# Editing an antibody Fv against the doublecortin domain of oxygen-regulated protein 1

Target, the doublecortin domain of human oxygen-regulated protein 1: RSLVVFRNGDPKTRRAVLLSRRVTQSFEAFLQHLTEVMQRPVVKLYATDGRRVPSLQAVILSSGAVVAAGREPFKPGNYD

Starting Fv: VH: EVTLKESGPALVKPTQTLTLTCTFSGFSLSESGFVAGWIRQPPGKALEWLANIFGIDFEEYNPSLKNRLTISKDTSKNQVVLTMTNMDPVDTATYYCAREEYNAFDVWGQGTMVTVSS VL: DIQMTQSPSSLSASVGDRVTITCLASEDIEDDLAWYQQKPGKAPKLLIYAADNLESGVPSRFSGSGSGTDYTLTISSLQPEDFATYYCQQYDSTPLTFGGGTKVEIK

Folding the sequences together gives this model.
């Protein structure tokens, strides 16, 4: 029901995001919501270990944390 | 239905600044969640990405052209604007504007041909 | 910058042929790959996004496959309207980059 979202390459920047029906209409709608929350482009998501998270289903099955990235490679870090 | 139309000069002299305007119909730029961009194609050659702008006022530029490019939006006119300084004959190309929804460019304008010559 | 190498640069084929076009990325692009069709004097048209997702309204004879650095566009049975130039494009990392194109011509 709640997701912790880290900024790629900046583990100290984190946001708690509620997984409501309004923001989970589609994966693209969710990325748009995260872009507004993070005030940076969010075009792809990673797990904290760097695996790509490609869909809403993958977000829901996640450990409750994702790393939000722009058009850039995953940057390893201490995403706790 | 969303459509895009490029407008601007067909001829530009070397060293001049090019300004191109992309007008959206069927979609409001005041809505959140859009990404718009510019791509060019020299005659008979491949496509080259120039710049993107996000609804959150974030710009991305091709670094090979970054010193020459400015992308902006005017939500009151429903337009995205590209400015390119110090034009040269090698910049002769068809210029396209396009929209993406966080993945690929799914809607393209028809393109406008810009010739740079004396 | 991620270089996209597209092959072949041109090919000749007959209606009904199976056509395969390849695109090699210089780095892993994580399936962030699009295919476009372009006819002379026209804008590109999106066919495939995310390596294998067919864009709405595109005929099912078009398909995409691949992963990592190696991607393929396949036309299962070439039709007269498919004679065009095809481009791949990565959108994983800026700058966004296109392949050099593959011109599909009538034999």
């Amino acid at each position: 029901r709640s997701l912790v979202v880290f900024r790629n390459g900046d583990p100290k920047t984190r946001r708690a995001v509620l997984l409501s029906r309004r923001v989970t209409q589609s994966f693209e709608a969710f990325l748009q919501h995260l872009t507004e929350v993070m005030q940076r482009p969010v075009v792809k998501l990673y797990a904290t270990d760097g695996r790509r998270v490609p869909s809403l289903q993958a977000v829901i099955l996640s450990s409750g944390a994702v790393v939000a990235a722009g058009r850039e490679p995953f940057k390893p870090g201490n995403y706790d | 239905e969303v459509t895009l139309k490029e407008s601007g000069p067909a001829l530009v002299k070397p060293t001049q600044t090019l300004t191109l305007t992309c007008t959206f119909s069927g979609f409001s730029l005041s809505e959140s969640g859009f990404v718009a961009g510019w791509i060019r194609q020299p005659p008979g050659k491949a496509l080259e990405w120039l710049a993107n702008i996000f609804g959150i006022d974030f710009e991305e530029y091709n670094p090979s052209l970054k010193n020459r490019l400015t992308i902006s939006k005017d939500t009151s006119k429903n337009q995205v604007v590209l400015t390119m300084t110090n034009m040269d004959p090698v910049d002769t190309a068809t210029y396209y504007c396009a929209r993406e929804e966080y993945n690929a460019f799914d809607v393209w304008g028809q393109g406008t041909m810009v010739t740079v010559s004396s | 910058d991620i270089q996209m190498t597209q092959s072949p640069s041109s090919l000749s084929a007959s209606v009904g042929d199976r056509v395969t076009i390849t695109c090699l990325a210089s780095e892993d692009i994580e399936d962030d790959l699009a295919w476009y069709q372009q006819k002379p004097g026209k804008a590109p048209k999106l066919l495939i996004y995310a390596a294998d997702n067919l864009e709405s309204g595109v005929p099912s004879r078009f398909s995409g496959s691949g992963s990592g650095t190696d991607y393929t566009l396949t036309i299962s049975s070439l039709q007269p309207e498919d004679f065009a130039t095809y481009y791949c494009q990565q959108y994983d990392s800026t700058p966004l980059t296109f392949g050099g194109g593959t011109k599909v011509e009538i034999k």

The site spanned a target helix from Glu28 to Glu36, a loop and strand from Gln39 to Tyr46, and loops bearing Arg52 and Gly70 to Pro73. Heavy-chain CDR-H2 lay against the target's Thr35 and Pro41, acidic light-chain residues faced its Lys44 and Arg52, and both chains met its Arg71.

Residues are numbered sequentially along each chain. All structures and binding effects described here are computed predictions, not measurements. The starting Fv served as the first lead.

## Heavy-chain Phe58Tyr and Asn103Ser, light-chain Thr94Leu

Combining heavy-chain Phe58Tyr and Asn103Ser with light-chain Thr94Leu was predicted to be neutral, so the lead stayed. In CDR-H2, Tyr58 kept the target's Pro41 and also reached Arg40. CDR-H3 position 103 still only grazed the target's Arg71, while Leu94 in CDR-L3 preserved both the packing and the backbone hydrogen bond with that arginine.

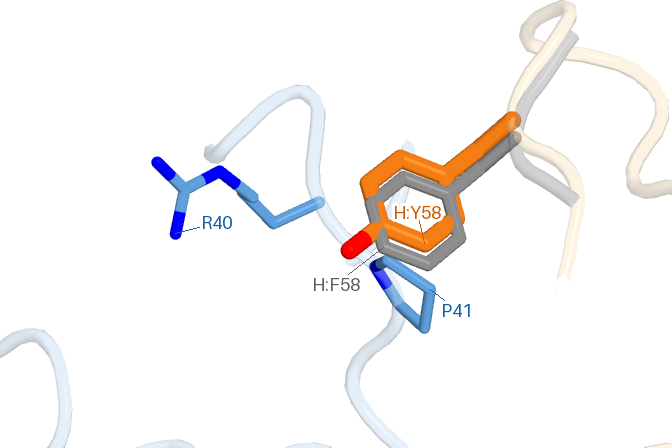
Heavy-chain Phe58Tyr beside target Arg40 and Pro41, with the old side chain gray, the new one orange and target residues blue. The close-ups each come from a single predicted structure, whose polar contacts are dashed; some don't hold up in repeat predictions, and the text doesn't count them.

## Heavy-chain Phe58Tyr

Alone, heavy-chain Phe58Tyr left predicted binding about the same and was not kept. The ring again covered the target's Arg40 as well as Pro41, but that extra reach apparently added little.

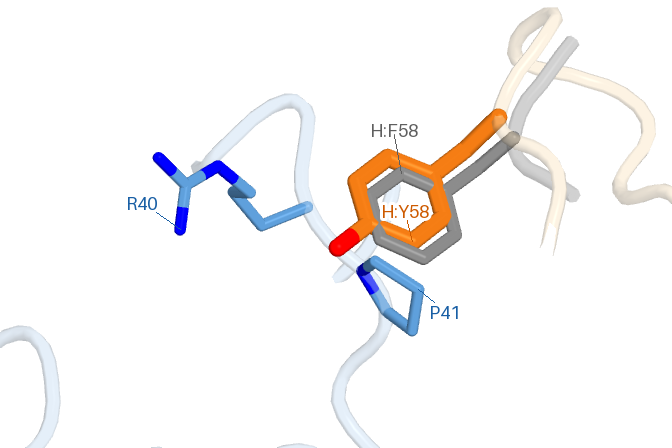
Heavy-chain Phe58Tyr with target Arg40 and Pro41.

## Heavy-chain Phe54Trp and Asn103Gly, light-chain Asp92Ser

The mutant carrying heavy-chain Phe54Trp and Asn103Gly plus light-chain Asp92Ser was predicted to be neutral and was set aside. Trp54 in CDR-H2 spread from the target's Pro41 onto Thr35 and Val43, while Gly103 made little contact. In CDR-L3, Ser92 traded salt bridges with the target's Lys44 and Arg52 for a hydrogen bond to Lys44. Gains and losses may have cancelled.

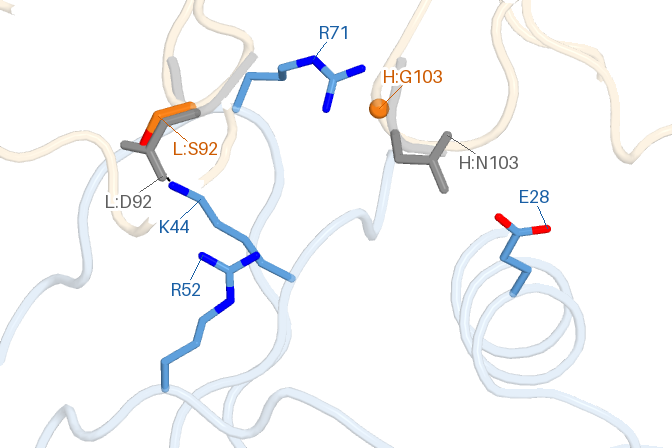
Light-chain Asp92Ser and heavy-chain Asn103Gly with target Glu28, Lys44, Arg52 and Arg71.

## Light-chain Asp32Tyr

Light-chain Asp32Tyr was predicted to be strongly deleterious and was dropped. This CDR-L1 aspartate had formed a salt bridge with the target's Arg52. The mutant could not be placed reliably on the target, so the cause could have been lost charge, added bulk or both.

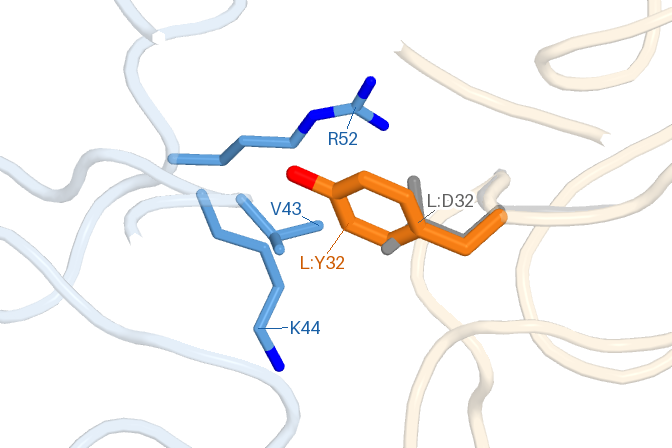
Light-chain Asp32Tyr with target Val43, Lys44 and Arg52.

## Heavy-chain Ser32Asn and Phe58Ile, light-chain Glu30Met

With heavy-chain Ser32Asn and Phe58Ile and light-chain Glu30Met, predicted binding was far weaker, and the lead stood. Ser32 in CDR-H1 had hydrogen-bonded to the target's Glu36, and Phe58 had rested on its Pro41. Glu30 in CDR-L1 had packed against and hydrogen-bonded to the target's Tyr46 while pairing with Arg52. No trustworthy complex emerged, and no single edit could be blamed.

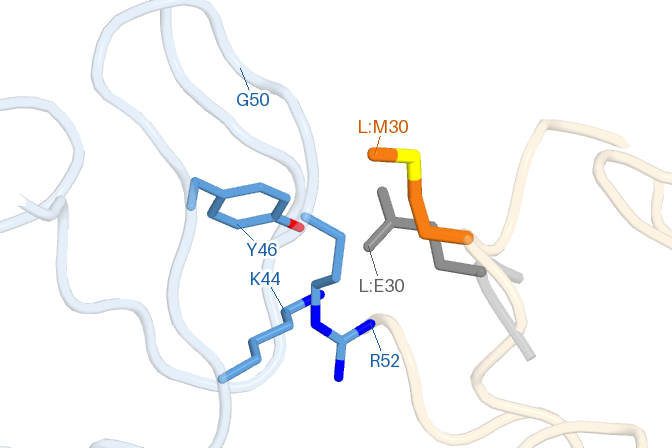
Light-chain Glu30Met with target Lys44, Tyr46, Gly50 and Arg52.

## Heavy-chain Phe54Trp

Heavy-chain Phe54Trp by itself was predicted to be beneficial, and this mutant became the current lead. Phenylalanine had covered only the target's Pro41, whereas the larger indole also lay against Thr35 and Val43, probably burying more nonpolar surface. This suggested that its earlier companions, heavy-chain Asn103Gly and light-chain Asp92Ser, had between them masked the benefit.

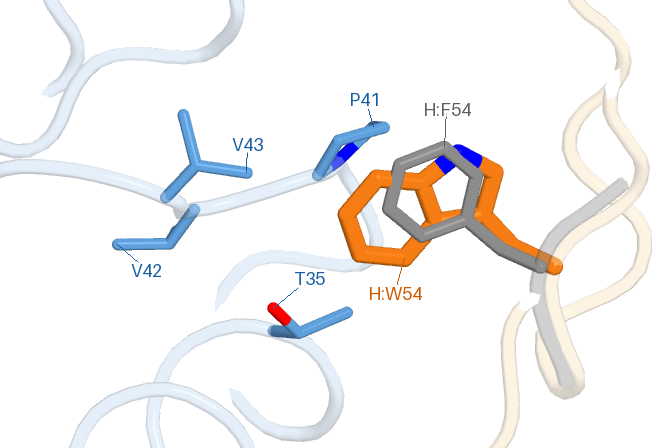
Heavy-chain Phe54Trp with target Thr35, Pro41, Val42 and Val43.

## Light-chain Glu30Gly, Asp32Arg and Ser93Trp

Together, light-chain Glu30Gly, Asp32Arg and Ser93Trp made predicted binding much weaker and were discarded. Both acids had paired with the target's Arg52, while Ser93 in CDR-L3 had only brushed its Arg71 to Pro73. Removing two negative charges and adding a positive one near an arginine was a plausible cause, though the mutant's position was too uncertain to confirm it.

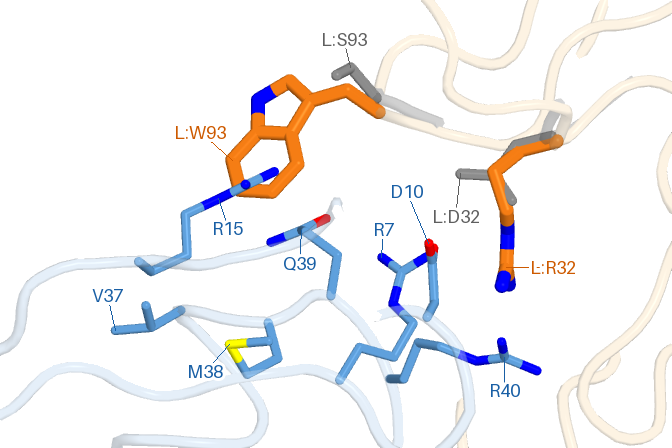
Light-chain Asp32Arg and Ser93Trp, with the old binder overlaid on the new pose, near target Arg7, Asp10, Arg15 and Val37 to Arg40.

## Heavy-chain Gly55Trp, Phe58Tyr and Glu101Arg

Heavy-chain Gly55Trp, Phe58Tyr and Glu101Arg were predicted to be slightly beneficial as a set, and all entered the current lead. Where glycine had made no lasting contact, Trp55 in CDR-H2 lay along the target's Gln32, Thr35 and Glu36 and hydrogen-bonded to Glu36. Tyr58 packed as before, and Arg101 in CDR-H3 skimmed the target's Glu28. Heavy-chain Ser32 and Asn103 lost hydrogen bonds to the target's Glu36 and Val43, respectively, perhaps limiting the gain.

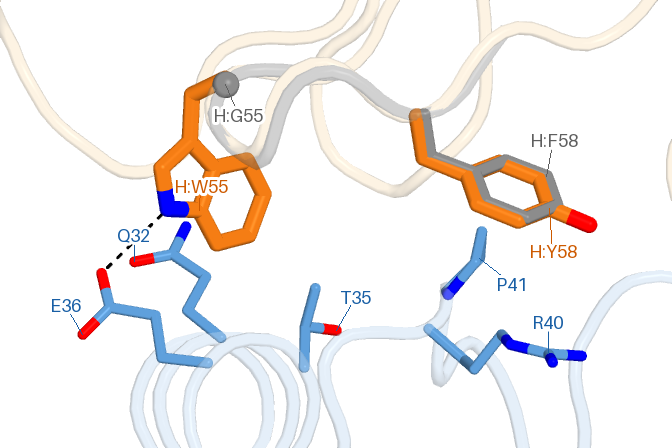
Heavy-chain Phe58Tyr and Gly55Trp with target Gln32, Thr35, Glu36, Arg40 and Pro41.

## Light-chain Thr94Tyr

Light-chain Thr94Tyr was predicted to be neutral and was not adopted. Tyrosine added a hydrogen bond to the target's Arg71, but the existing packing and backbone bond, which different side chains could support, seemed sufficient.

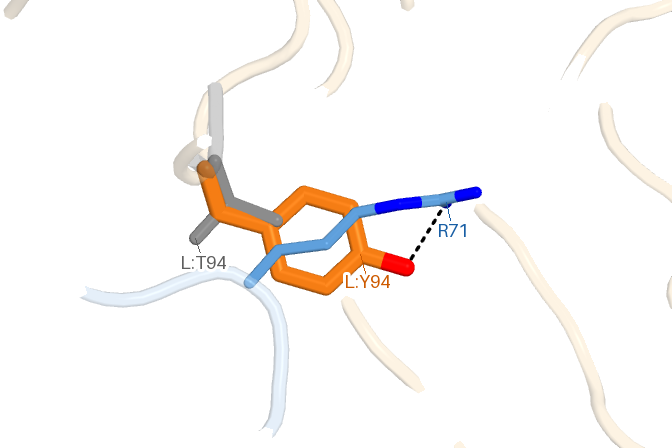
Light-chain Thr94Tyr with target Arg71.

## Heavy-chain Ile56Asp

Predicted binding fell sharply with heavy-chain Ile56Asp, leaving the lead unchanged. This CDR-H2 isoleucine had nestled against the target's Thr35, Glu36, Gln39 and Arg40. The mutant had no dependable docked arrangement. Aspartate probably sacrificed nonpolar packing while bringing a like charge near Glu36.

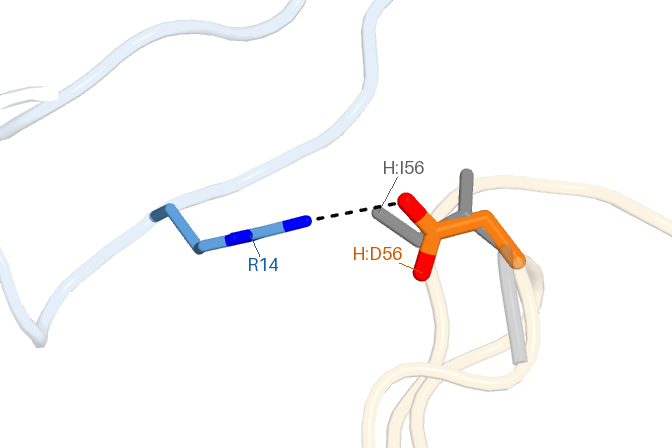
Heavy-chain Ile56Asp, with the old binder overlaid on the new pose, near target Arg14.

## Heavy-chain Tyr58Phe

The heavy-chain reversion Tyr58Phe was predicted to be neutral, so tyrosine stayed. Either ring covered the target's Arg40 and Pro41, suggesting that the hydroxyl contributed little.

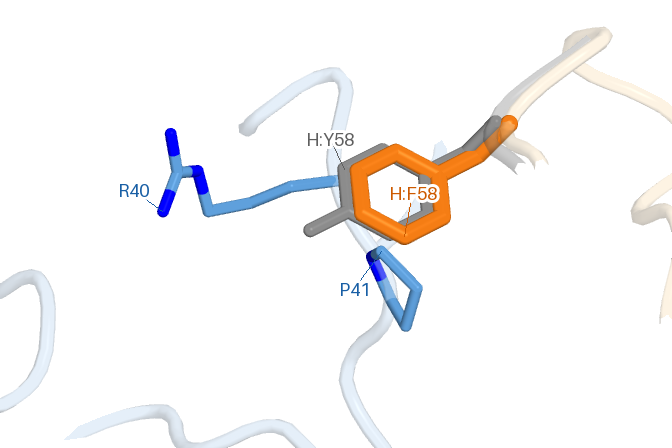
Heavy-chain Tyr58Phe with target Arg40 and Pro41.

## Heavy-chain Trp55Ala and Asn103Ser, light-chain Thr94Ile

Heavy-chain Trp55Ala and Asn103Ser with light-chain Thr94Ile scarcely changed predicted binding and were not retained. Ala55 gave up the helix contacts, Ser103 lost packing against the target's Val43, and Ile94 behaved like threonine. Meanwhile, heavy-chain Arg101 gained a salt bridge with the target's Glu28. Either such gains compensated, or Trp55 mattered less than its contacts implied.

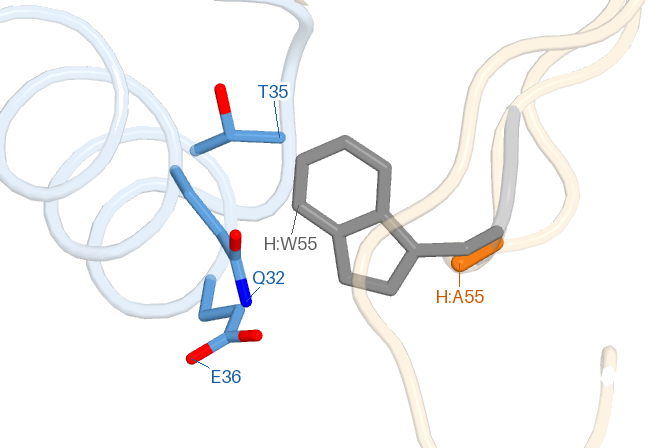
Heavy-chain Trp55Ala with target Gln32, Thr35 and Glu36.

## Heavy-chain Gly33Ser, Trp54Ala and Tyr58Leu

The mutant with heavy-chain Gly33Ser, Trp54Ala and Tyr58Leu was predicted to be highly deleterious and went no further. Ala54 lost the target's Thr35 and Val43, Leu58 lost its Arg40, and Ser33 in CDR-H1 found no stable partner. The Fv shifted, moving heavy-chain Trp55 toward the target's Gln39 and Arg40. Removing two aromatic rings may have unseated CDR-H2.

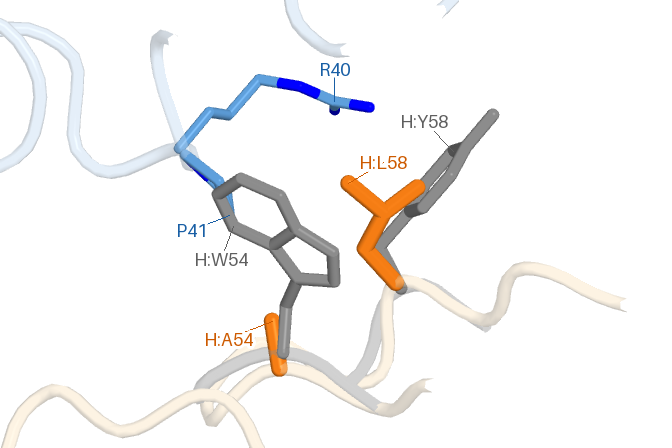
Heavy-chain Trp54Ala and Tyr58Leu, with the old binder overlaid on the new pose, near target Arg40 and Pro41.

## Heavy-chain Asn103Ser, light-chain Asp31Gly and Asp92Phe

Predicted binding was stronger with heavy-chain Asn103Ser and light-chain Asp31Gly and Asp92Phe, making this mutant the current lead. Phe92 surrendered the salt bridges to the target's Lys44 and Arg52 but kept its backbone hydrogen bonds and packed against Lys44, Glu72 and Pro73. Ser103 lost the target's Val43 but retained a backbone hydrogen bond with Arg71, and CDR-L1 position 31 had no persistent contact either way. The new ring packing offered a plausible explanation, although no mutant isolated it.

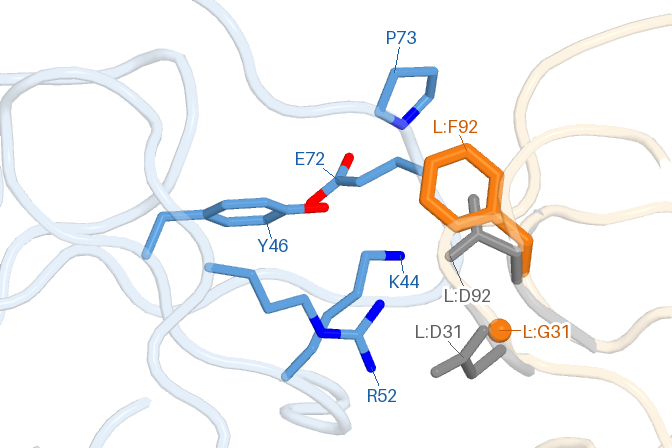
Light-chain Asp92Phe and Asp31Gly with target Lys44, Tyr46, Arg52, Glu72 and Pro73.

## Heavy-chain Tyr58Phe, revisited

In this background, heavy-chain Tyr58Phe was again predicted to be neutral, and tyrosine remained. Phenylalanine touched the target's Arg40 in addition to Pro41, a contact that had come and gone with little apparent consequence.

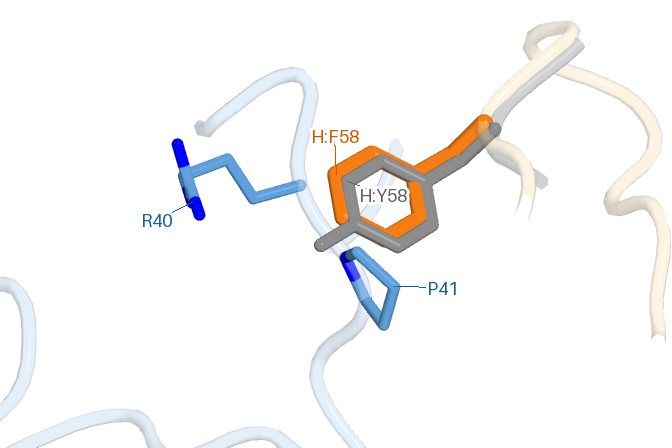
Heavy-chain Tyr58Phe beside target Arg40 and Pro41.

## Heavy-chain Ser103Asn, light-chain Phe92Asp and Thr94Ile

Heavy-chain Ser103Asn with light-chain Phe92Asp and Thr94Ile was predicted to be slightly deleterious, so the lead held. Asn103 regained the target's Val43, Ile94 kept threonine's contacts, and Asp92 recovered its salt bridges at the expense of the ring packing. This fitted a modest preference for phenylalanine at 92, perhaps because exposed salt bridges compete with water, but the edits were again inseparable.

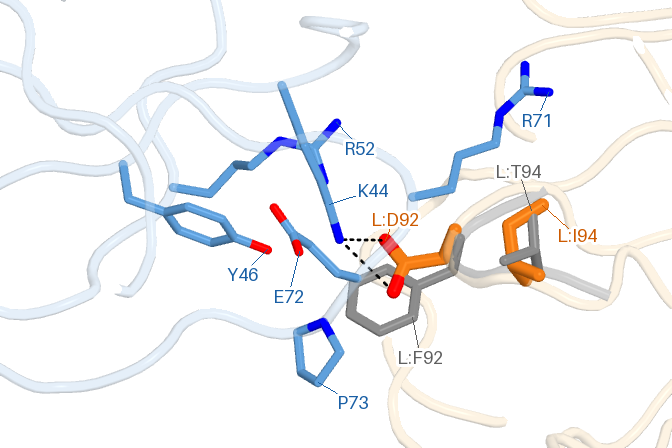
Light-chain Phe92Asp and Thr94Ile with target Lys44, Tyr46, Arg52 and Arg71 to Pro73.

## The resulting design

The best design overall carried heavy-chain Phe54Trp, Gly55Trp, Phe58Tyr, Glu101Arg and Asn103Ser, with light-chain Asp31Gly and Asp92Phe. Its predicted binding was far stronger than that of the starting Fv, and its interface was modelled with confidence.

Final Fv: VH: EVTLKESGPALVKPTQTLTLTCTFSGFSLSESGFVAGWIRQPPGKALEWLANIWWIDYEEYNPSLKNRLTISKDTSKNQVVLTMTNMDPVDTATYYCARERYSAFDVWGQGTMVTVSS VL: DIQMTQSPSSLSASVGDRVTITCLASEDIEGDLAWYQQKPGKAPKLLIYAADNLESGVPSRFSGSGSGTDYTLTISSLQPEDFATYYCQQYFSTPLTFGGGTKVEIK

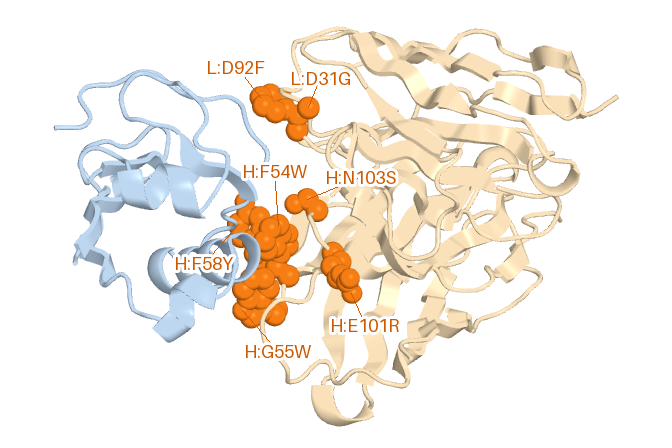
The whole final complex, with the target pale blue, the binder pale orange and side chains that differ from the start as orange spheres.

## What this target wants from a binder

The predictions favored large nonpolar side chains over the target's Thr35 to Val43 surface: tryptophan at heavy-chain 54, isoleucine at 56, and either phenylalanine or tyrosine at 58. Support for tryptophan at heavy-chain 55 was weaker.

On the light chain, they favored acids facing the target's Arg52, most clearly Asp32 and probably Glu30. Phenylalanine at light-chain 92 appeared to suit the target's Lys44, Glu72 and Pro73. The target's Arg71 was held by salt bridges from heavy-chain Glu60 and Glu100 and packing from light-chain Leu96, none of which was varied. It also made backbone hydrogen bonds with heavy-chain 103 and light-chain 94, both of which tolerated several side chains.

The predictions argued against replacing the light-chain acids at 30 and 32, putting aspartate at heavy-chain 56, or shrinking the aromatic residues at heavy-chain 54 and 58 together.